User: The target is an HMA domain-containing protein from the Bacteroidota/Chlorobiota group, and the binder is a nanobody, numbered sequentially.

Target: MKTLQFKTNINCGGCIKAVTPTLNQEAGVGNWQVDTTSPDKILTVTSDQLTAEQVVQAVEKAGFNIAAA

Starting binder: QVQLQESGGGLVQAGGSLRLSCAASGSIASALLVGWYRQAPGKQRELVAAISRRGFINYANSVKGRFTISRDNAANTVYLQMNSLKPEDTAVYYCNVLEEEDPFHPVQYWGQGTQVTVSS

Modelled complex:
Amino acid sequence: MKTLQFKTNINCGGCIKAVTPTLNQEAGVGNWQVDTTSPDKILTVTSDQLTAEQVVQAVEKAGFNIAAA
Amino acid sequence: QVQLQESGGGLVQAGGSLRLSCAASGSIASALLVGWYRQAPGKQRELVAAISRRGFINYANSVKGRFTISRDNAANTVYLQMNSLKPEDTAVYYCNVLEEEDPFHPVQYWGQGTQVTVSS
């Protein structure tokens, strides 16, 4: 099990709601979270089956931006 | 191993422009994310701009409309055009490349940084 972290622009409850279907499908319910209280809006994903590329693509597919943490 | 070297920093008056370059020692065409980050004294390093392999670009809100990131994969170089500079843009600017050498082992490479100082 590994942890991946990225900076995002996922910055509000509505943004969380918008990204939830995609991240639940890709990472699994309970295997990701976004810290919207920090300026960096860090997305944390815990998985042994997802690559960094898959996480980046999922966030972009959901309509949000992503950068290296 | 990829080595990154930033250049183009310096002292500039507010309202001026600078163009930063980040030369890579190897190919960056497959890099998942490339970008520019900055750190002012006493602050955490923050995103300035990043571009994904698929071409998606992420700018910090504080620089939108003033800064432009680009990449030249044939030259293995990432650029940051900085216009309308403000004193609050003063920082050390770092280039970053995120790659996946192995599908489950992402690797980040950082440059040593270039100082940008904007005087009022």
């Amino acid at each position: 099990m590994k942890t991946l972290q990225f900076k995002t622009n996922i910055n509000c409850g509505g943004c969380i709601k918008a990204v939830t279907p995609t991240l639940n499908q890709e990472a699994g319910v309970g295997n990701w979270q976004v810290d919207t209280t920090s300026p960096d809006k860090i997305l944390t994903v815990t998985s042994d089956q997802l690559t960094a590329e898959q996480v980046v693509q999922a966030v972009e597919k959901a309509g949000f931006n992503i950068a290296a943490a | 191993q990829v080595q990154l070297q930033e250049s183009g920093g310096g002292l500039v008056q507010a309202g001026g422009s600078l163009r930063l370059s980040c030369a890579a020692s190897g190919s960056i065409a497959s890099a998942l994310l490339v970008g520019w980050y900055r750190q002012a004294p006493g602050k955490q390093r923050e995103l300035v701009a990043a571009i994904s392999r698929r071409g998606f670009i992420n700018y910090a809100n504080s620089v939108k409309g003033r800064f432009t990131i680009s990449r030249d994969n044939a030259a293995n170089t990432v650029y940051l055009q900085m216009n309308s500079l403000k004193p609050e843009d003063t920082a050390v600017y770092y280039c970053n490349v995120l790659e996946e050498e192995d599908p489950f082992h992402p690797v980040q490479y950082w440059g040593q940084g270039t100082q940008v100082t904007v005087s009022s």

How does the binder sit?

Model: All structures and outcomes here are a model's predictions, plausible but untested by experiment. The binder covers a target helix and the neighbouring strands. On the helix, binder L32 rests against A52, E53 and V56, binder R53 forms a salt bridge with E53, and binder S52 hydrogen-bonds to E60. On the strands, binder L33, Y37, L47 and A50 together cover F6, K7, A67 and A68. CDR3 reaches target K2 and the start of the helix.

User: What does L32->Y do in the binder's CDR1?

Model: The mutant is predicted to bind worse. Leucine fits against target A52, E53 and V56, but with tyrosine the model finds no reliable placement for the binder. The ring may be too bulky to lie against the helix.

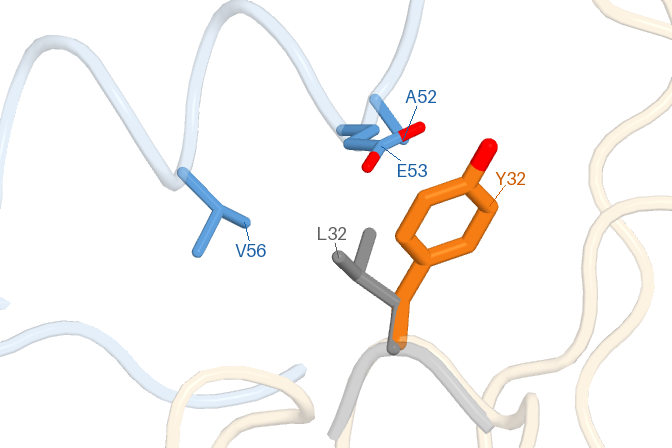
Binder L32->Y is overlaid on the earlier pose beside target A52, E53 and V56, with the old side chain gray, the new one orange and target residues blue. Throughout, dashed lines are the polar contacts of just the one model drawn; the discussion ignores those that don't recur across predictions.

User: And E100->Y, in CDR3?

Model: Predicted binding is worse. The glutamate touches target T51 and A52 and hydrogen-bonds to the backbone of A52 and E53, though it also lies near the like charge of E53. Tyrosine removes that repulsion, yet the pose becomes uncertain, which suggests the hydrogen bonds matter more.

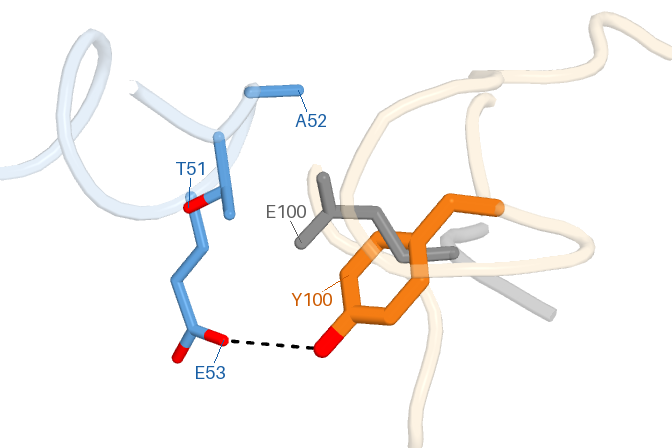
Binder E100->Y is shown with target T51, A52 and E53.

User: What about E100->W?

Model: This too is predicted to bind worse, and no dependable pose emerges. A carboxylate suits the exposed backbone NH groups at the start of a helix, and tryptophan probably cannot take over that capping role.

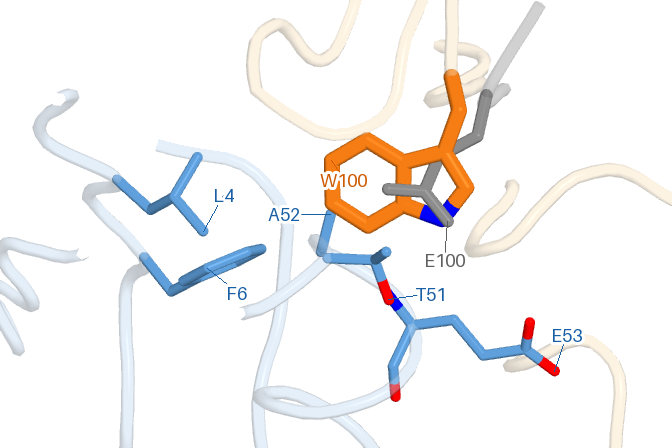
Binder E100->W is overlaid on the earlier pose near target L4, F6, T51, A52 and E53.

User: How do N58->A and P106->R fare together?

Model: The pair is predicted to bind worse. Binder N58, in CDR2, touches target N65, and binder P106, in CDR3, touches target A52. The mutant has no trustworthy pose, and neither substitution can be blamed individually.

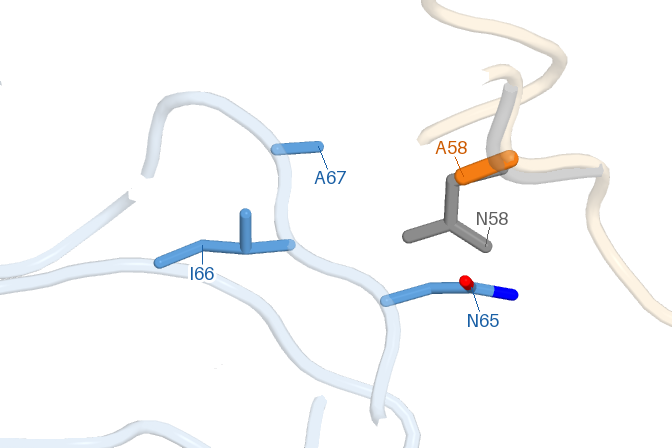
Binder N58->A is overlaid on the earlier pose beside target N65, I66 and A67.

User: What does N58->Y do?

Model: The model expects worse binding. Asparagine's contact with target N65 gives way to an uncertain placement, so the contacts offer no explanation. The starting design remains the running best.

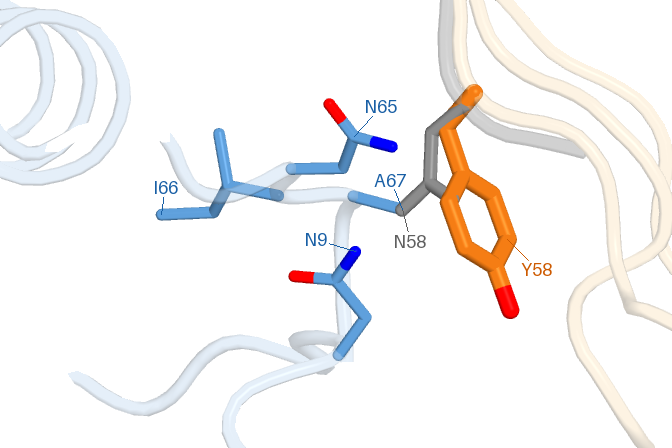
Binder N58->Y is overlaid on the earlier pose near target N9, N65, I66 and A67.

User: What about L32->V?

Model: This mutant is predicted to bind better and becomes the running best. Valine keeps leucine's contacts with target A52, E53 and V56. Binder R53 now also lies against target E53, while binder E100 is no longer close to that like charge. The shorter side chain may let the binder settle more comfortably on the helix.

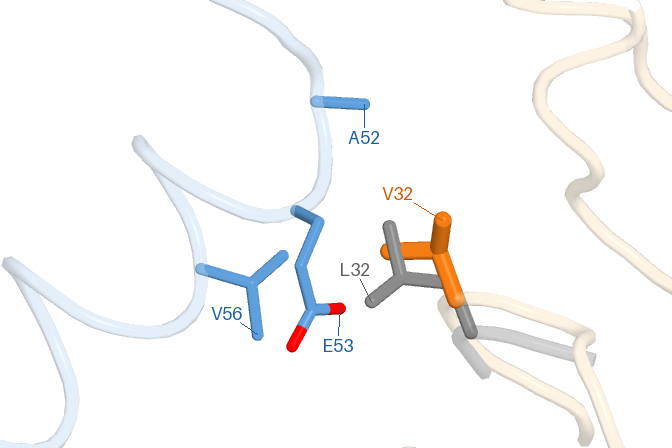
Binder L32->V is shown against target A52, E53 and V56.

User: And N58->Y with V32 in place?

Model: Here it is predicted to bind better, and it is carried forward. Where asparagine touches only target N65, tyrosine spreads over T8, N9, N65, I66 and A67 and hydrogen-bonds to the backbone of T8. Binder Y37 also gains contact with target K7, and binder L98 with A68. Since the same substitution fares worse alongside L32, the ring probably needs the fit that V32 allows.

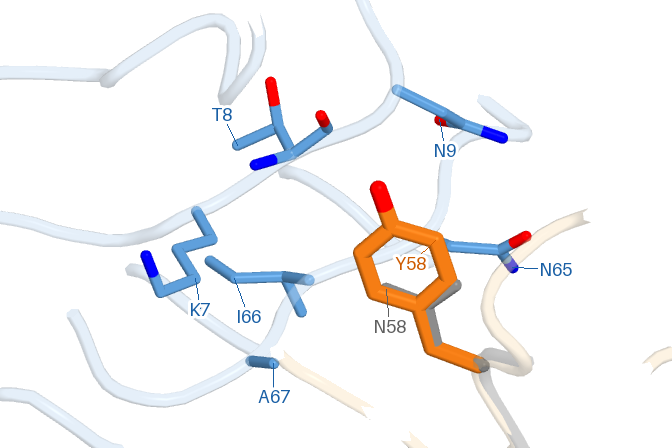
Binder N58->Y is shown with target K7, T8, N9, N65, I66 and A67.

User: What happens with F56->G, in CDR2?

Model: Predicted binding is about the same, so F56 stays. Phenylalanine leans on target E60, which glycine only grazes, and the backbone of binder I57 gains a hydrogen bond to target N65. The ring seems to add little against this charged residue.

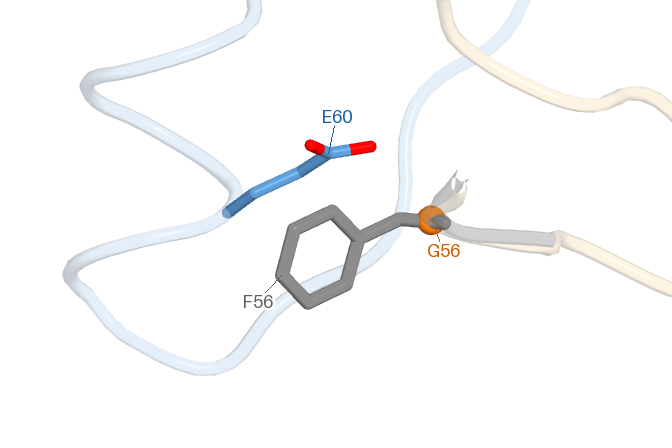
Binder F56->G is shown beside target E60.

User: And F56->M with E100->G?

Model: That mutant is predicted to bind far worse, and it sits in a different pose. Methionine touches target A62 instead of E60, and glycine loses the glutamate's hold on target T51, A52 and E53. Losing the helix cap is a plausible cause, but the two effects cannot be separated.

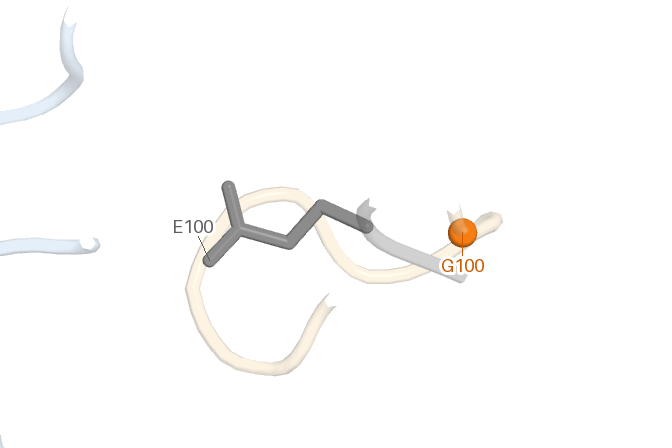
Binder E100->G is shown with the earlier binder overlaid on the mutant's pose, and no target residue near enough to draw.

User: What about V34->T in CDR1 with E99->M in CDR3?

Model: Together they are predicted to bind better, and both join the running best. Neither position touches the target steadily before or after, and binder L98 loses its contact with target A68, so the contacts do not explain the gain. An effect on the binder's own loops is possible, but neither substitution can be credited alone.

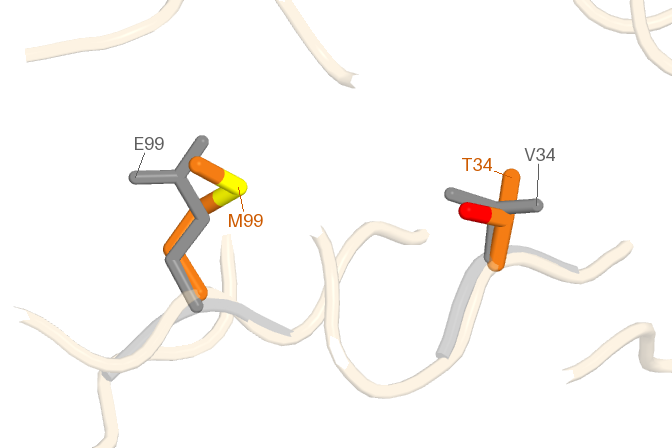
Binder V34->T and E99->M are shown, with no target residue near enough to draw.

User: How does F56->G do on this background?

Model: The prediction is essentially unchanged, and the substitution is not kept. Contact with target E60 again dwindles, this time without a new hydrogen bond, which supports the idea that the ring is dispensable.

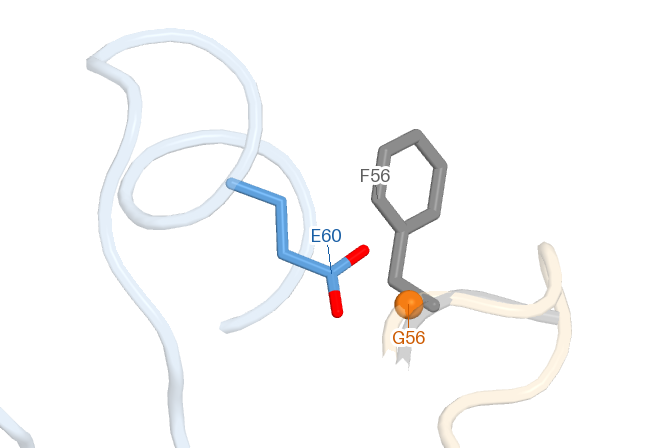
Binder F56->G is shown next to target E60.

User: What does L33->F do in CDR1?

Model: Far worse binding is predicted. In the running best, this leucine nestles among target F6, V56, A67 and A68, a hydrophobic patch between helix and strands. With phenylalanine the binder has no reliable pose. The ring is also hydrophobic, so size or shape is the likely problem.

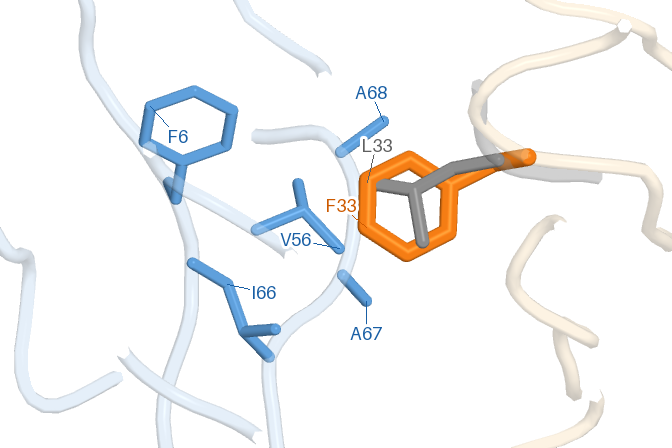
Binder L33->F is shown with target F6, V56, I66, A67 and A68.

User: And S30->D combined with F56->G?

Model: The pair is predicted to bind about as well as the running best, and neither is adopted. Binder position 30, in CDR1, makes no lasting target contact as serine or aspartate, so the added charge has no evident partner. Glycine once more only brushes target E60.

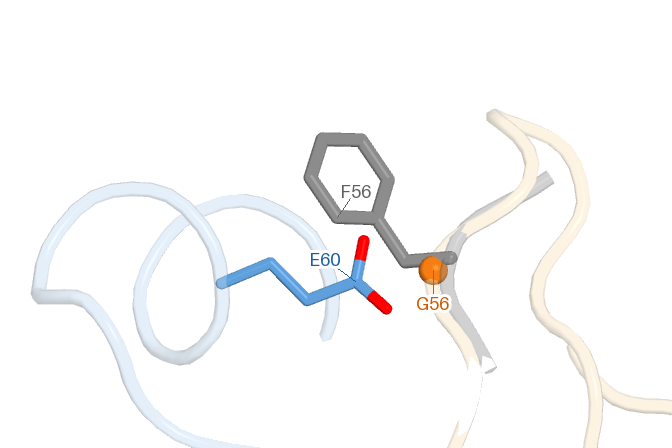
Binder F56->G is shown alongside target E60.

User: What about Y58->R?

Model: It is predicted to bind far worse. Arginine keeps the hydrogen bond to the backbone of target T8, adds one to N65 and touches K7, but it loses tyrosine's contacts with N9, I66 and A67. The ring's broad coverage appears to be worth more than an extra hydrogen bond, and a positive charge beside target K7 may also hurt.

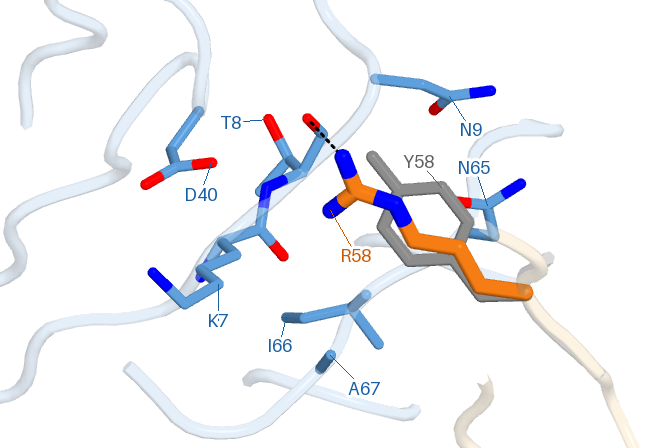
Binder Y58->R is shown with target K7, T8, N9, D40, N65, I66 and A67.

User: And F104->Y, in CDR3?

Model: The model predicts no real difference, so F104 stays. Both residues hydrogen-bond to target K2 through their backbone and touch T51. Tyrosine adds contact with target K2, D48, Q49 and L50, but more contact along this largely polar edge apparently brings little benefit.

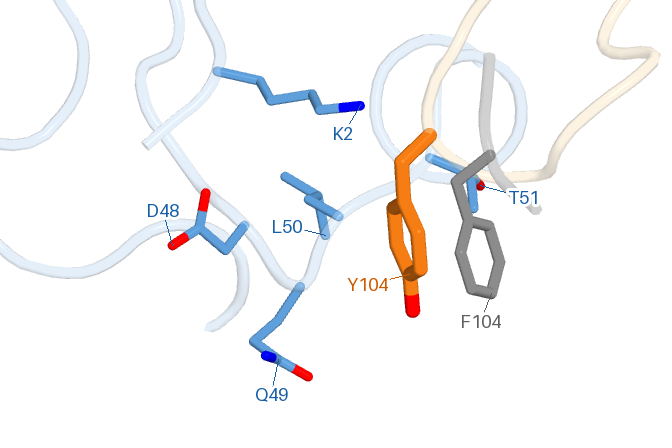
Binder F104->Y is shown with target K2, D48, Q49, L50 and T51.

User: What does L33->R do?

Model: The mutant is predicted to bind far worse. Leucine's contacts with target F6, V56, A67 and A68 give way to an uncertain pose. Arginine is long and charged, so like phenylalanine it probably fits this hydrophobic patch poorly.

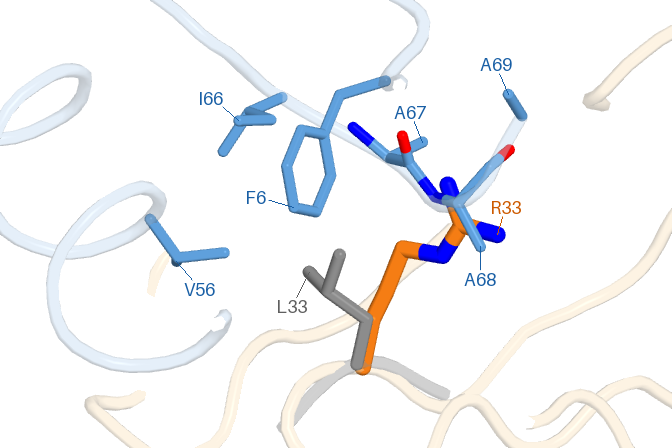
Binder L33->R is overlaid on the earlier pose among target F6, V56, I66, A67, A68 and A69.

User: Which design is best overall?

Model: The one carrying L32->V, V34->T, N58->Y and E99->M. It is predicted to bind far better than the start, with moderate confidence in the modelled interface.

Final binder: QVQLQESGGGLVQAGGSLRLSCAASGSIASAVLTGWYRQAPGKQRELVAAISRRGFIYYANSVKGRFTISRDNAANTVYLQMNSLKPEDTAVYYCNVLMEEDPFHPVQYWGQGTQVTVSS

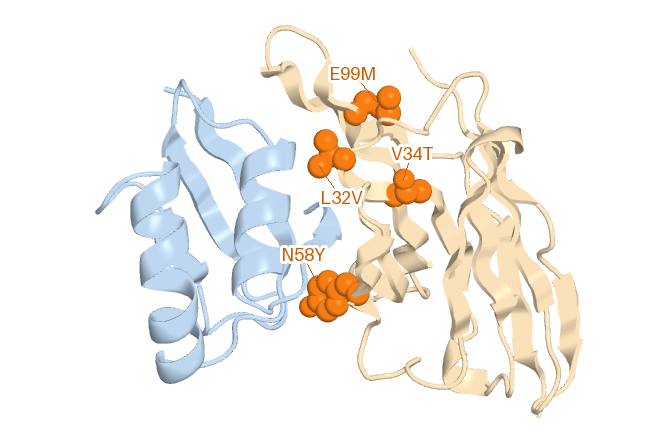
The final complex has the target in pale blue and the binder in pale orange, with side chains that differ from the start as orange spheres.

User: So what does this target want from a binder?

Model: The predictions favor compact aliphatic side chains in CDR1: valine at binder position 32 against target A52, E53 and V56, and leucine at 33 on the patch around target F6. With V32 present, they favor tyrosine at 58, covering target T8, N9 and N65 to A67. Glutamate at 100 is preferred, probably to cap the helix, and T34 with M99 helps as a pair. Binder Y37, S52 and R53 keep polar links to target A68, E60 and E53 respectively, though no mutant tests them.

Binder position 56 tolerates glycine, and 104 accepts tyrosine. The predictions disfavor aromatic rings at 32, 33 and 100, and arginine at 33 or 58.